The starting design was an 87-residue minibinder that rested its first and third helices against a thioesterase domain-containing protein from the Terrabacteria group. All structures and binding outcomes described here were computational predictions, and none was measured.

Target sequence: MPFAVKSGIELVSATPGEVVGRLAWSEDLTTADHIMHGGALTTLADSVGAVSAFLNIPSGAARVTTASNAVYARQVRRGVVTAAARPLHVGRKTILVSIDLTDDDGRLVSQVTQSHAVVGDSGF

Starting design: QFDEEFLKKAGKAFLKPFKEAIAGGNFSLKNMNENVKKLIEENQDELREIFEEVNKKHGHYSFEDLDLEEFAKALQEKFLNALFGHQ

Folding the sequences together gives this model.
Amino acid sequence: MPFAVKSGIELVSATPGEVVGRLAWSEDLTTADHIMHGGALTTLADSVGAVSAFLNIPSGAARVTTASNAVYARQVRRGVVTAAARPLHVGRKTILVSIDLTDDDGRLVSQVTQSHAVVGDSGF
Amino acid sequence: QFDEEFLKKAGKAFLKPFKEAIAGGNFSLKNMNENVKKLIEENQDELREIFEEVNKKHGHYSFEDLDLEEFAKALQEKFLNALFGHQ
């Protein structure tokens, strides 16, 4: 389960209103043409999105990702990708999260929208 | 070693401090085990109370004999599942 941990993703900041994560380009995370692997970008988005939802559920409740839709705008060939997750809607049963992934120049790499279900068991 | 009831009660009690550690920006996924160990250290009095409550039922262990390394790893798995379960 700790794929996010193995990927080298770093949480820069995390509040209920915004979660920021970063993932540096490295040869271990790239395709043959030195492009950051799409799976690494997906893992970064999933990580900050999950933390965003987690920080917005009641204590003792759990979250499950139910949908994730990504649009890819740019490839990453070096530097750091920054992901910023913000809740779009925090309901009793549903949390919607927007995640913007940008490169070092501030250009859009990907935009992800996620739906999370709120359930009554934190998995403990 | 520690029993499952202890792990479950400790995990439930530490979920709020875990959320606060994440929100405070003092938490690193890269060093998750170290972060969990710090959380344990900062809350040892509460952990001891939970241990003693569980141990009254079948007590053969002392809190001082608790393998904190093994416990920290088990607690880390619970927290990772809470963050990233069903991905």

On binder helix 1, Phe18, Lys19 and Ile22 gathered around target Phe54, and Lys19 hydrogen-bonded to the target backbone at Phe54 and Ile57. Binder Lys8, Leu15, Lys78 and Phe79 surrounded target Phe124. On helix 3, Leu80 met target Pro2, Leu83 lay against target Val51 and Phe54, and Phe84 covered target Ser47 and Ala50. From a binder loop, Leu29 reached target Leu11. Each step mutated the best design so far, termed the template.

In step 1, p.Lys30Leu and p.Lys78Leu reduced predicted binding, and the template was kept. Loop residue Lys30 had made no stable contact, whereas Lys78 had leaned on target Phe124. The variant could not be placed reliably, so its contacts offered no explanation.

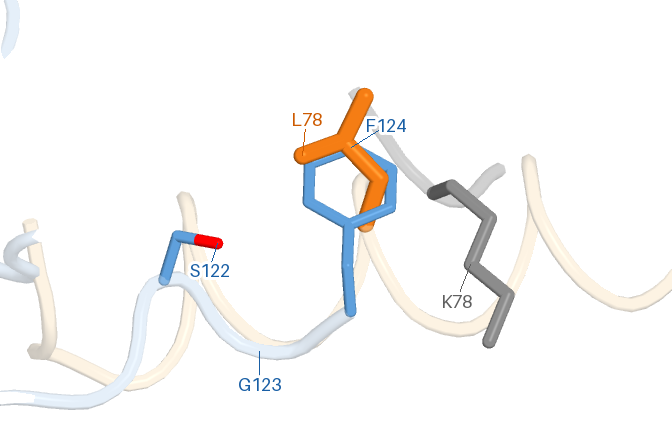
Binder p.Lys78Leu, overlaid on the template's pose, with the old side chain in gray, the new one in orange, and target Ser122, Gly123 and Phe124 in blue. Here and below, any dashes link polar atoms that lie close in one sampled model; the text counts only contacts that most of the models share.

Step 2 introduced p.Leu80Phe and p.Leu83Met in helix 3, and computed binding went up. Where Leu80 had touched only target Pro2, Phe80 spanned Met1, Pro2 and Val5, suggesting that a broad ring suited this nonpolar patch. Met83 kept target Phe54 and a backbone hydrogen bond to target Arg63 but left Val51, while binder Phe27 gained target Leu11. Both mutations were carried forward, their separate contributions unknown.

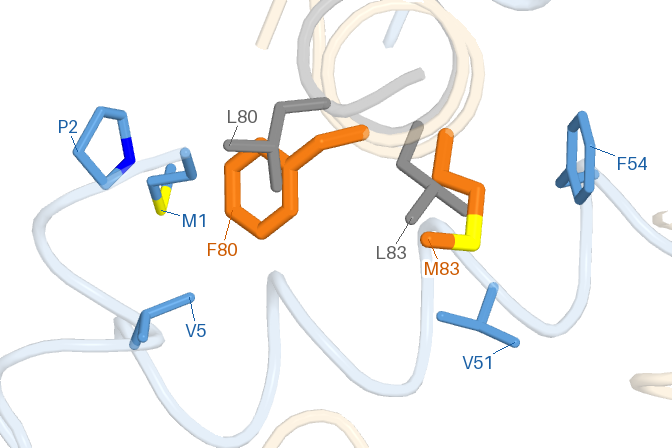
Binder p.Leu80Phe and p.Leu83Met with target Met1, Pro2, Val5, Val51 and Phe54.

With p.Lys19Met and p.Ala23Pro, the step 3 variant was predicted to bind far more weakly and was discarded. No dependable binding mode emerged. Methionine lacks the amino group with which Lys19 could bond to the target backbone, and proline may have distorted helix 1 where Ala23 had grazed target Ala14 and Thr15.

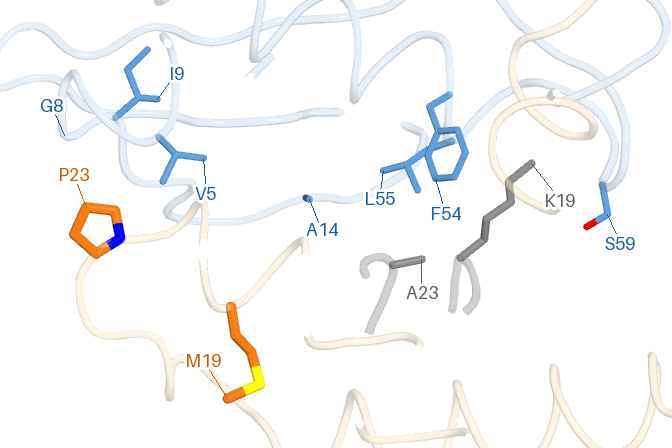
Binder p.Lys19Met and p.Ala23Pro, overlaid on the template's pose, with target residues including Ala14, Phe54 and Leu55.

Step 4, p.Phe84Met alone, left predicted binding essentially unchanged, and the template stood. Met84 retained target Ser47 and Ala50 but not the ring's contacts with Met1 and Val51. Binder Ile22 also lost target Leu55, although new loop contacts with target Ala4 and Val5 may have compensated.

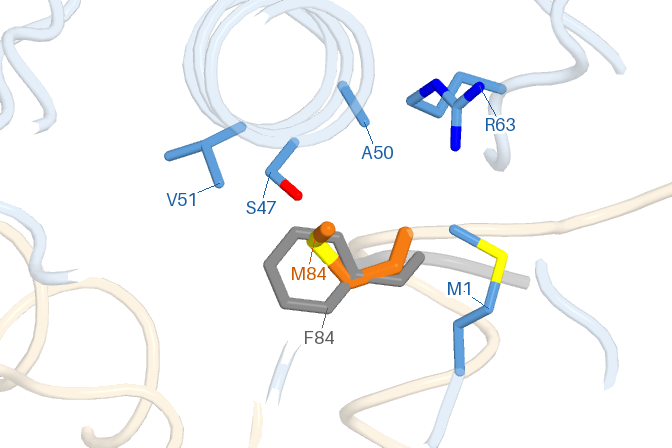
Binder p.Phe84Met with target Met1, Ser47, Ala50 and Val51.

The step 5 variant, carrying p.Leu15Glu and p.Ala23Val in helix 1, outperformed the template in silico and replaced it. Leu15 had lain against target Phe54 and Phe124. Glu15 kept the latter, reached target Ser59 and hydrogen-bonded to the backbone of target Gly60, plausibly because a carboxylate can accept a bond from an exposed loop amide. The larger Val23 added a hydrophobic contact with target Leu55, so either mutation could have helped.

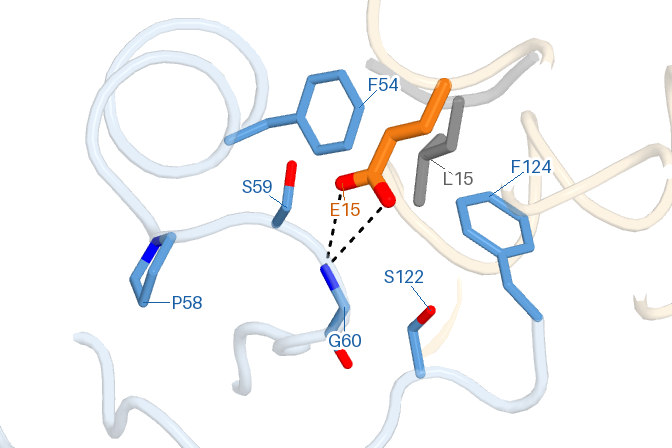
Binder p.Leu15Glu with target Phe54, Ser59, Gly60 and Phe124.

In step 6, p.Phe84Leu improved predicted binding and was retained. Of target Ser47, Ala50 and Val51, the smaller side chain kept only Ser47. However, binder Phe80 gained contact with target Val5, Met83 with target Val51, and the Gly85 backbone with target Arg63. Leucine may have let the end of helix 3 settle more favorably than either phenylalanine or methionine did.

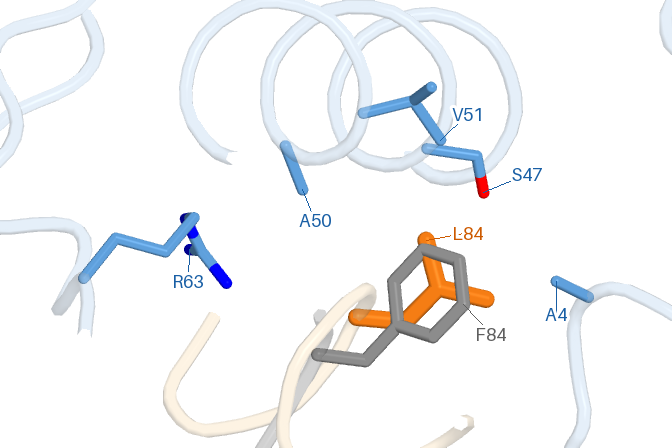
Binder p.Phe84Leu with target Ser47, Ala50, Val51 and Arg63.

Step 7 combined p.Phe18Leu, p.Leu29Phe and p.Asn33Arg, giving a new template that was predicted to bind more tightly. Leu29 had touched only target Leu11, but Phe29 spread across Val5, Ile9, Glu10 and Leu11. Target Glu10 also formed hydrogen bonds with binder Ser28 and the backbones of Phe29 and Lys30. Leu18 stayed on target Phe54, and position 33 in helix 2 had no lasting contact before or after. Aromatic anchoring of the loop was the likeliest explanation, although it was not tested alone.

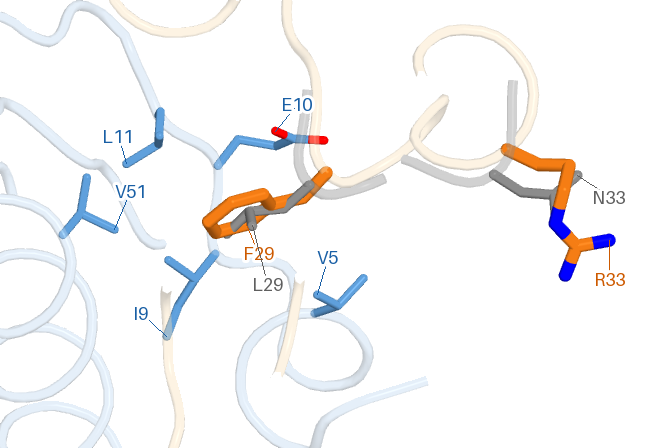
Binder p.Leu29Phe and p.Asn33Arg with target Val5, Ile9, Glu10 and Leu11.

After p.Val23Asn and p.Phe29Ser in step 8, computed binding went down sharply, and neither was kept. Ser29 touched and hydrogen-bonded to target Leu11 but lost the rest of the ring's footprint, while Asn23 met target Pro16 instead of Leu55. The binder shifted, taking its Leu18 and Ile22 off target Phe54. New polar contacts, including a salt bridge from binder Lys30 to target Glu10, apparently could not replace the hydrophobic packing.

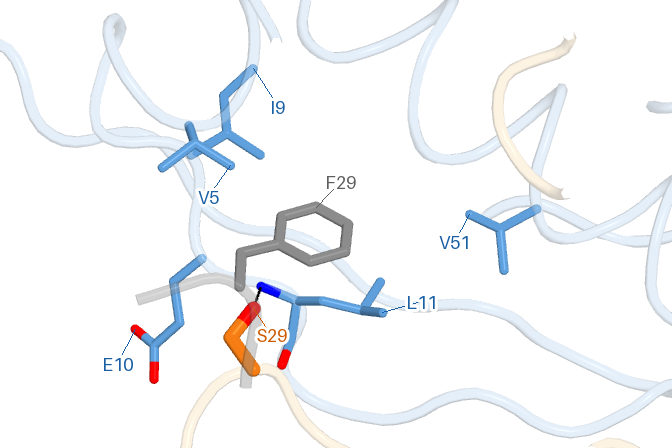
Binder p.Phe29Ser with target Val5, Ile9, Glu10 and Leu11.

The single mutation of step 9, p.Met83Phe, underperformed in silico and was dropped. Phe83 kept target Phe54, added target Phe124 and made a backbone hydrogen bond to target Arg63. Elsewhere, binder Lys19 lost its bond to the target Phe54 backbone, and Phe29 left target Val5. The rigid ring may have been accommodated at the expense of other anchors.

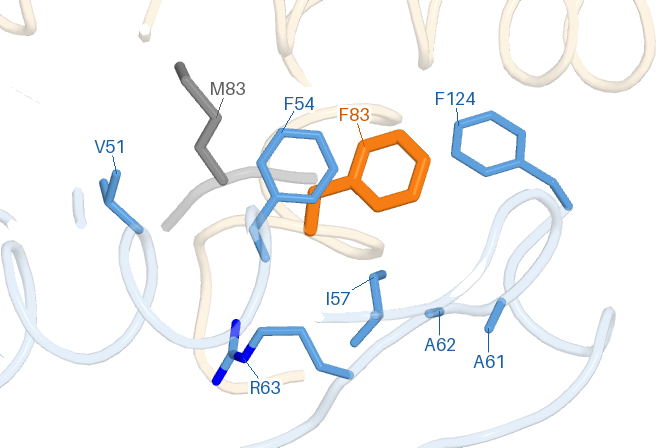
Binder p.Met83Phe with target Phe54, Arg63 and Phe124.

Step 10 brought p.Gly24Ser in helix 1 and p.Asn81Glu in helix 3; predicted binding was improved, and both entered the template. Neither position held a steady target contact before or after. Binder Lys12 gained target Phe124, while hydrogen bonds from Ser28 and Gly85 to the target disappeared. The contacts did not explain the gain, though both new residues generally favor helices more than those they replaced.

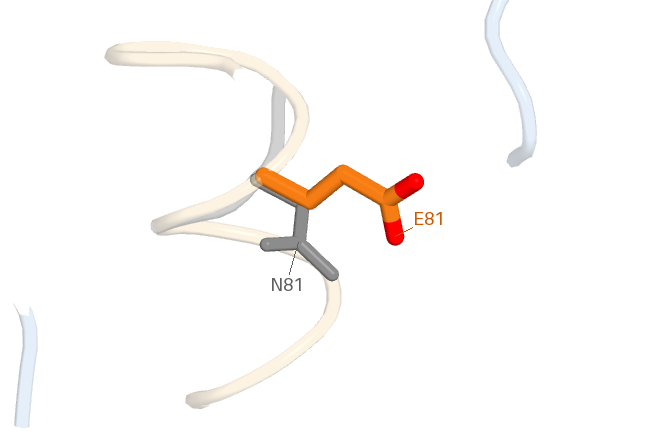
Binder p.Asn81Glu, with no target residue near enough to be drawn.

In step 11, p.Glu15Leu, p.Phe29Ile and p.Lys30Leu greatly reduced predicted binding and were rejected. Leu15 kept target Phe124 but could not hydrogen-bond to Gly60. The binder loop lost its backbone bonds to target Glu10, with Ile29 moving to target Ala14 and Leu30 to target Leu11 and Val12. As in step 8, replacing Phe29 coincided with a displaced binder whose Leu18 and Ile22 had left target Phe54.

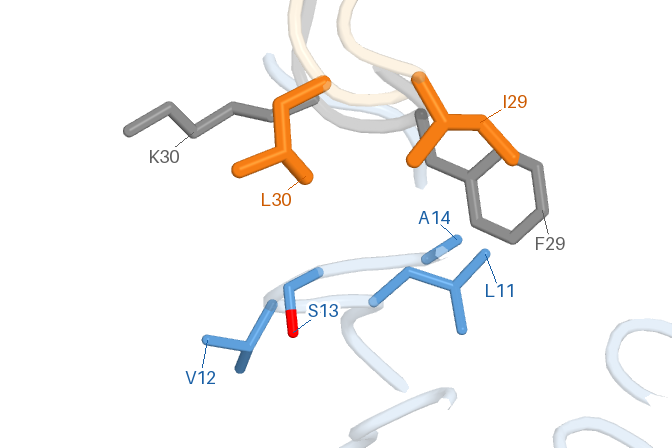
Binder p.Phe29Ile and p.Lys30Leu, with the template overlaid on the new pose, beside target Leu11, Val12, Ser13 and Ala14.

The step 12 variant, with p.Gly11Ala, p.Glu15Leu and p.Leu84Phe, was predicted to bind more weakly, leaving the template in place. Ala11 rested on target Phe124, which glycine had only brushed, and Phe84 regained target Ala50 and Val51 while losing Pro2. Leu15 gave up target Ser59 and Gly60, and binder Phe29 lost target Val5 and Glu10. The added nonpolar bulk seemingly did not offset these losses, consistent with steps 5 and 6.

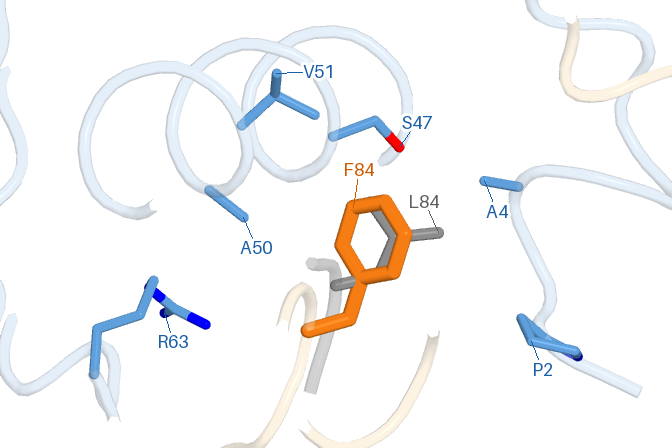
Binder p.Leu84Phe with target Pro2, Ser47, Ala50 and Val51.

Step 13 joined p.Lys8Tyr, p.Lys30His and p.Leu84Met, and computed binding fell steeply, so none was adopted. Position 8 remained marginal, His30 lacked the backbone bond to target Glu10, and Met84 traded target Pro2 for Met1, Ala50 and a backbone bond to Arg63. Binder Lys12 and Glu15 both lost target Phe124. Loosening at several sites may have been responsible, but no single mutation could be blamed.

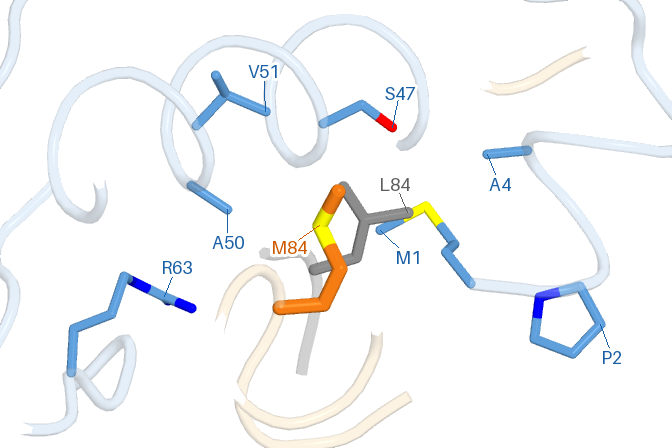
Binder p.Leu84Met with target Met1, Pro2, Ser47, Ala50 and Arg63.

In step 14, p.Ile22Gly with p.Phe80Tyr underperformed by a wide margin in silico and was set aside. The variant's placement was uncertain. Glycine removed a side chain that had covered target Phe54 and Leu55 and may have destabilized helix 1. Tyrosine added a hydroxyl that may have been poorly suited to the nonpolar target Met1, Pro2 and Val5.

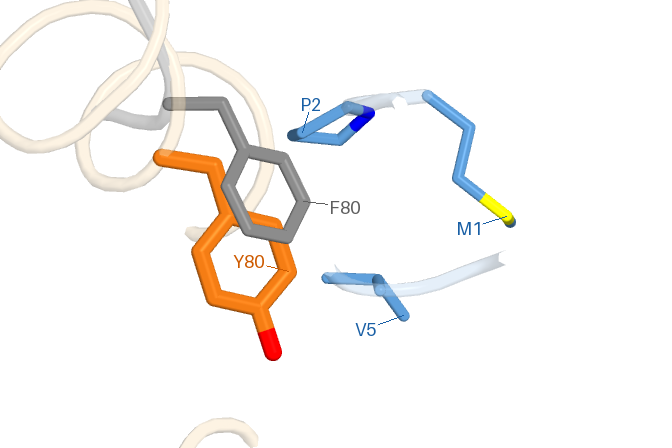
Binder p.Phe80Tyr with target Met1, Pro2 and Val5.

With p.Leu18Val and p.Leu84Gly in step 15, predicted binding was much reduced, and the template was retained. Val18 touched target Phe124 rather than Phe54, while Gly84 abandoned target Pro2 and Ser47 and scarcely reached Arg63. Shortening both leucines probably left the interface underfilled, and both replacements are poorer helix formers.

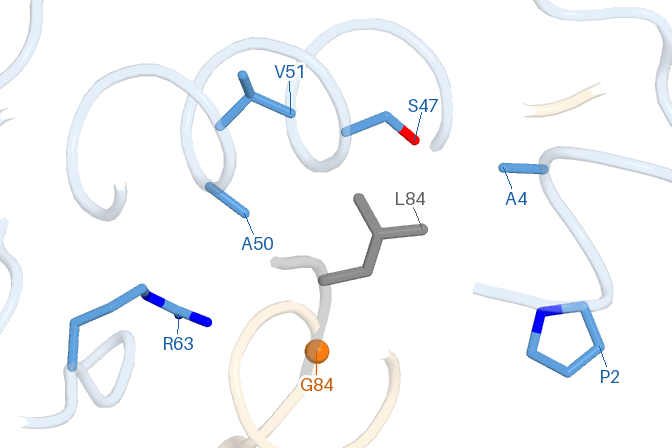
Binder p.Leu84Gly with target Pro2, Ser47 and Arg63.

Step 16 placed p.Ala82Lys and p.Leu84Lys in helix 3; the variant was predicted to bind far more weakly and was not kept. Lys82 held target Phe54 but lost Phe124, and Lys84 lost target Pro2 and Ser47. Both made backbone hydrogen bonds to target Arg63, yet positive charges were probably unfavorable on a largely nonpolar surface beside an arginine.

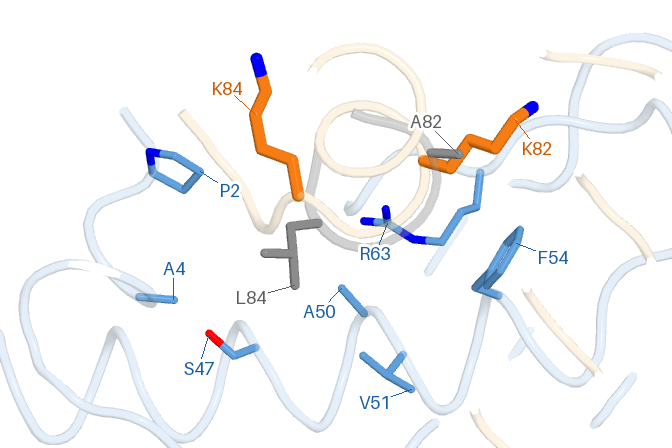
Binder p.Ala82Lys and p.Leu84Lys with target Pro2, Ser47, Phe54 and Arg63.

The best design overall was the template from step 10, which had a confidently modelled interface and was predicted to bind far more tightly than the start. It carried p.Leu15Glu, p.Phe18Leu, p.Ala23Val, p.Gly24Ser, p.Leu29Phe, p.Asn33Arg, p.Leu80Phe, p.Asn81Glu, p.Leu83Met and p.Phe84Leu.

Final design: QFDEEFLKKAGKAFEKPLKEAIVSGNFSFKNMRENVKKLIEENQDELREIFEEVNKKHGHYSFEDLDLEEFAKALQEKFFEAMLGHQ

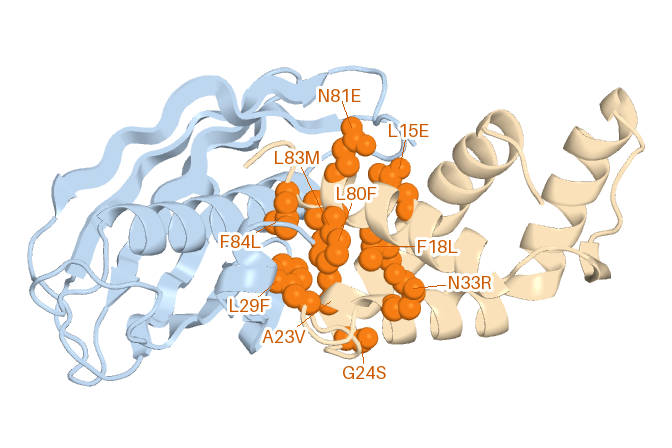
The final complex, with the target in pale blue, the binder in pale orange, and side chains that differ from the start as orange spheres.

Taken together, the predictions favored nonpolar coverage of target Phe54 and Leu55 by binder Leu18, Ile22, Val23 and Met83, with binder Phe79 and a small Ala82 against target Phe124. They also favored phenylalanines at binder positions 29 and 80, facing target Val5 and Ile9 to Leu11, and the target's N-terminus, respectively. The preferred polar contacts ran from binder Glu15 and Lys19 to the target backbone, and from the binder loop backbone to target Glu10. Most of these preferences came from combined mutations; those isolated were leucine over phenylalanine at position 84 and methionine over phenylalanine at 83. The predictions disfavored variants that stripped hydrophobic anchors, made them polar or charged, or put proline in helix 1, and extra hydrogen bonds to target Arg63 did not rescue designs that had lost packing elsewhere.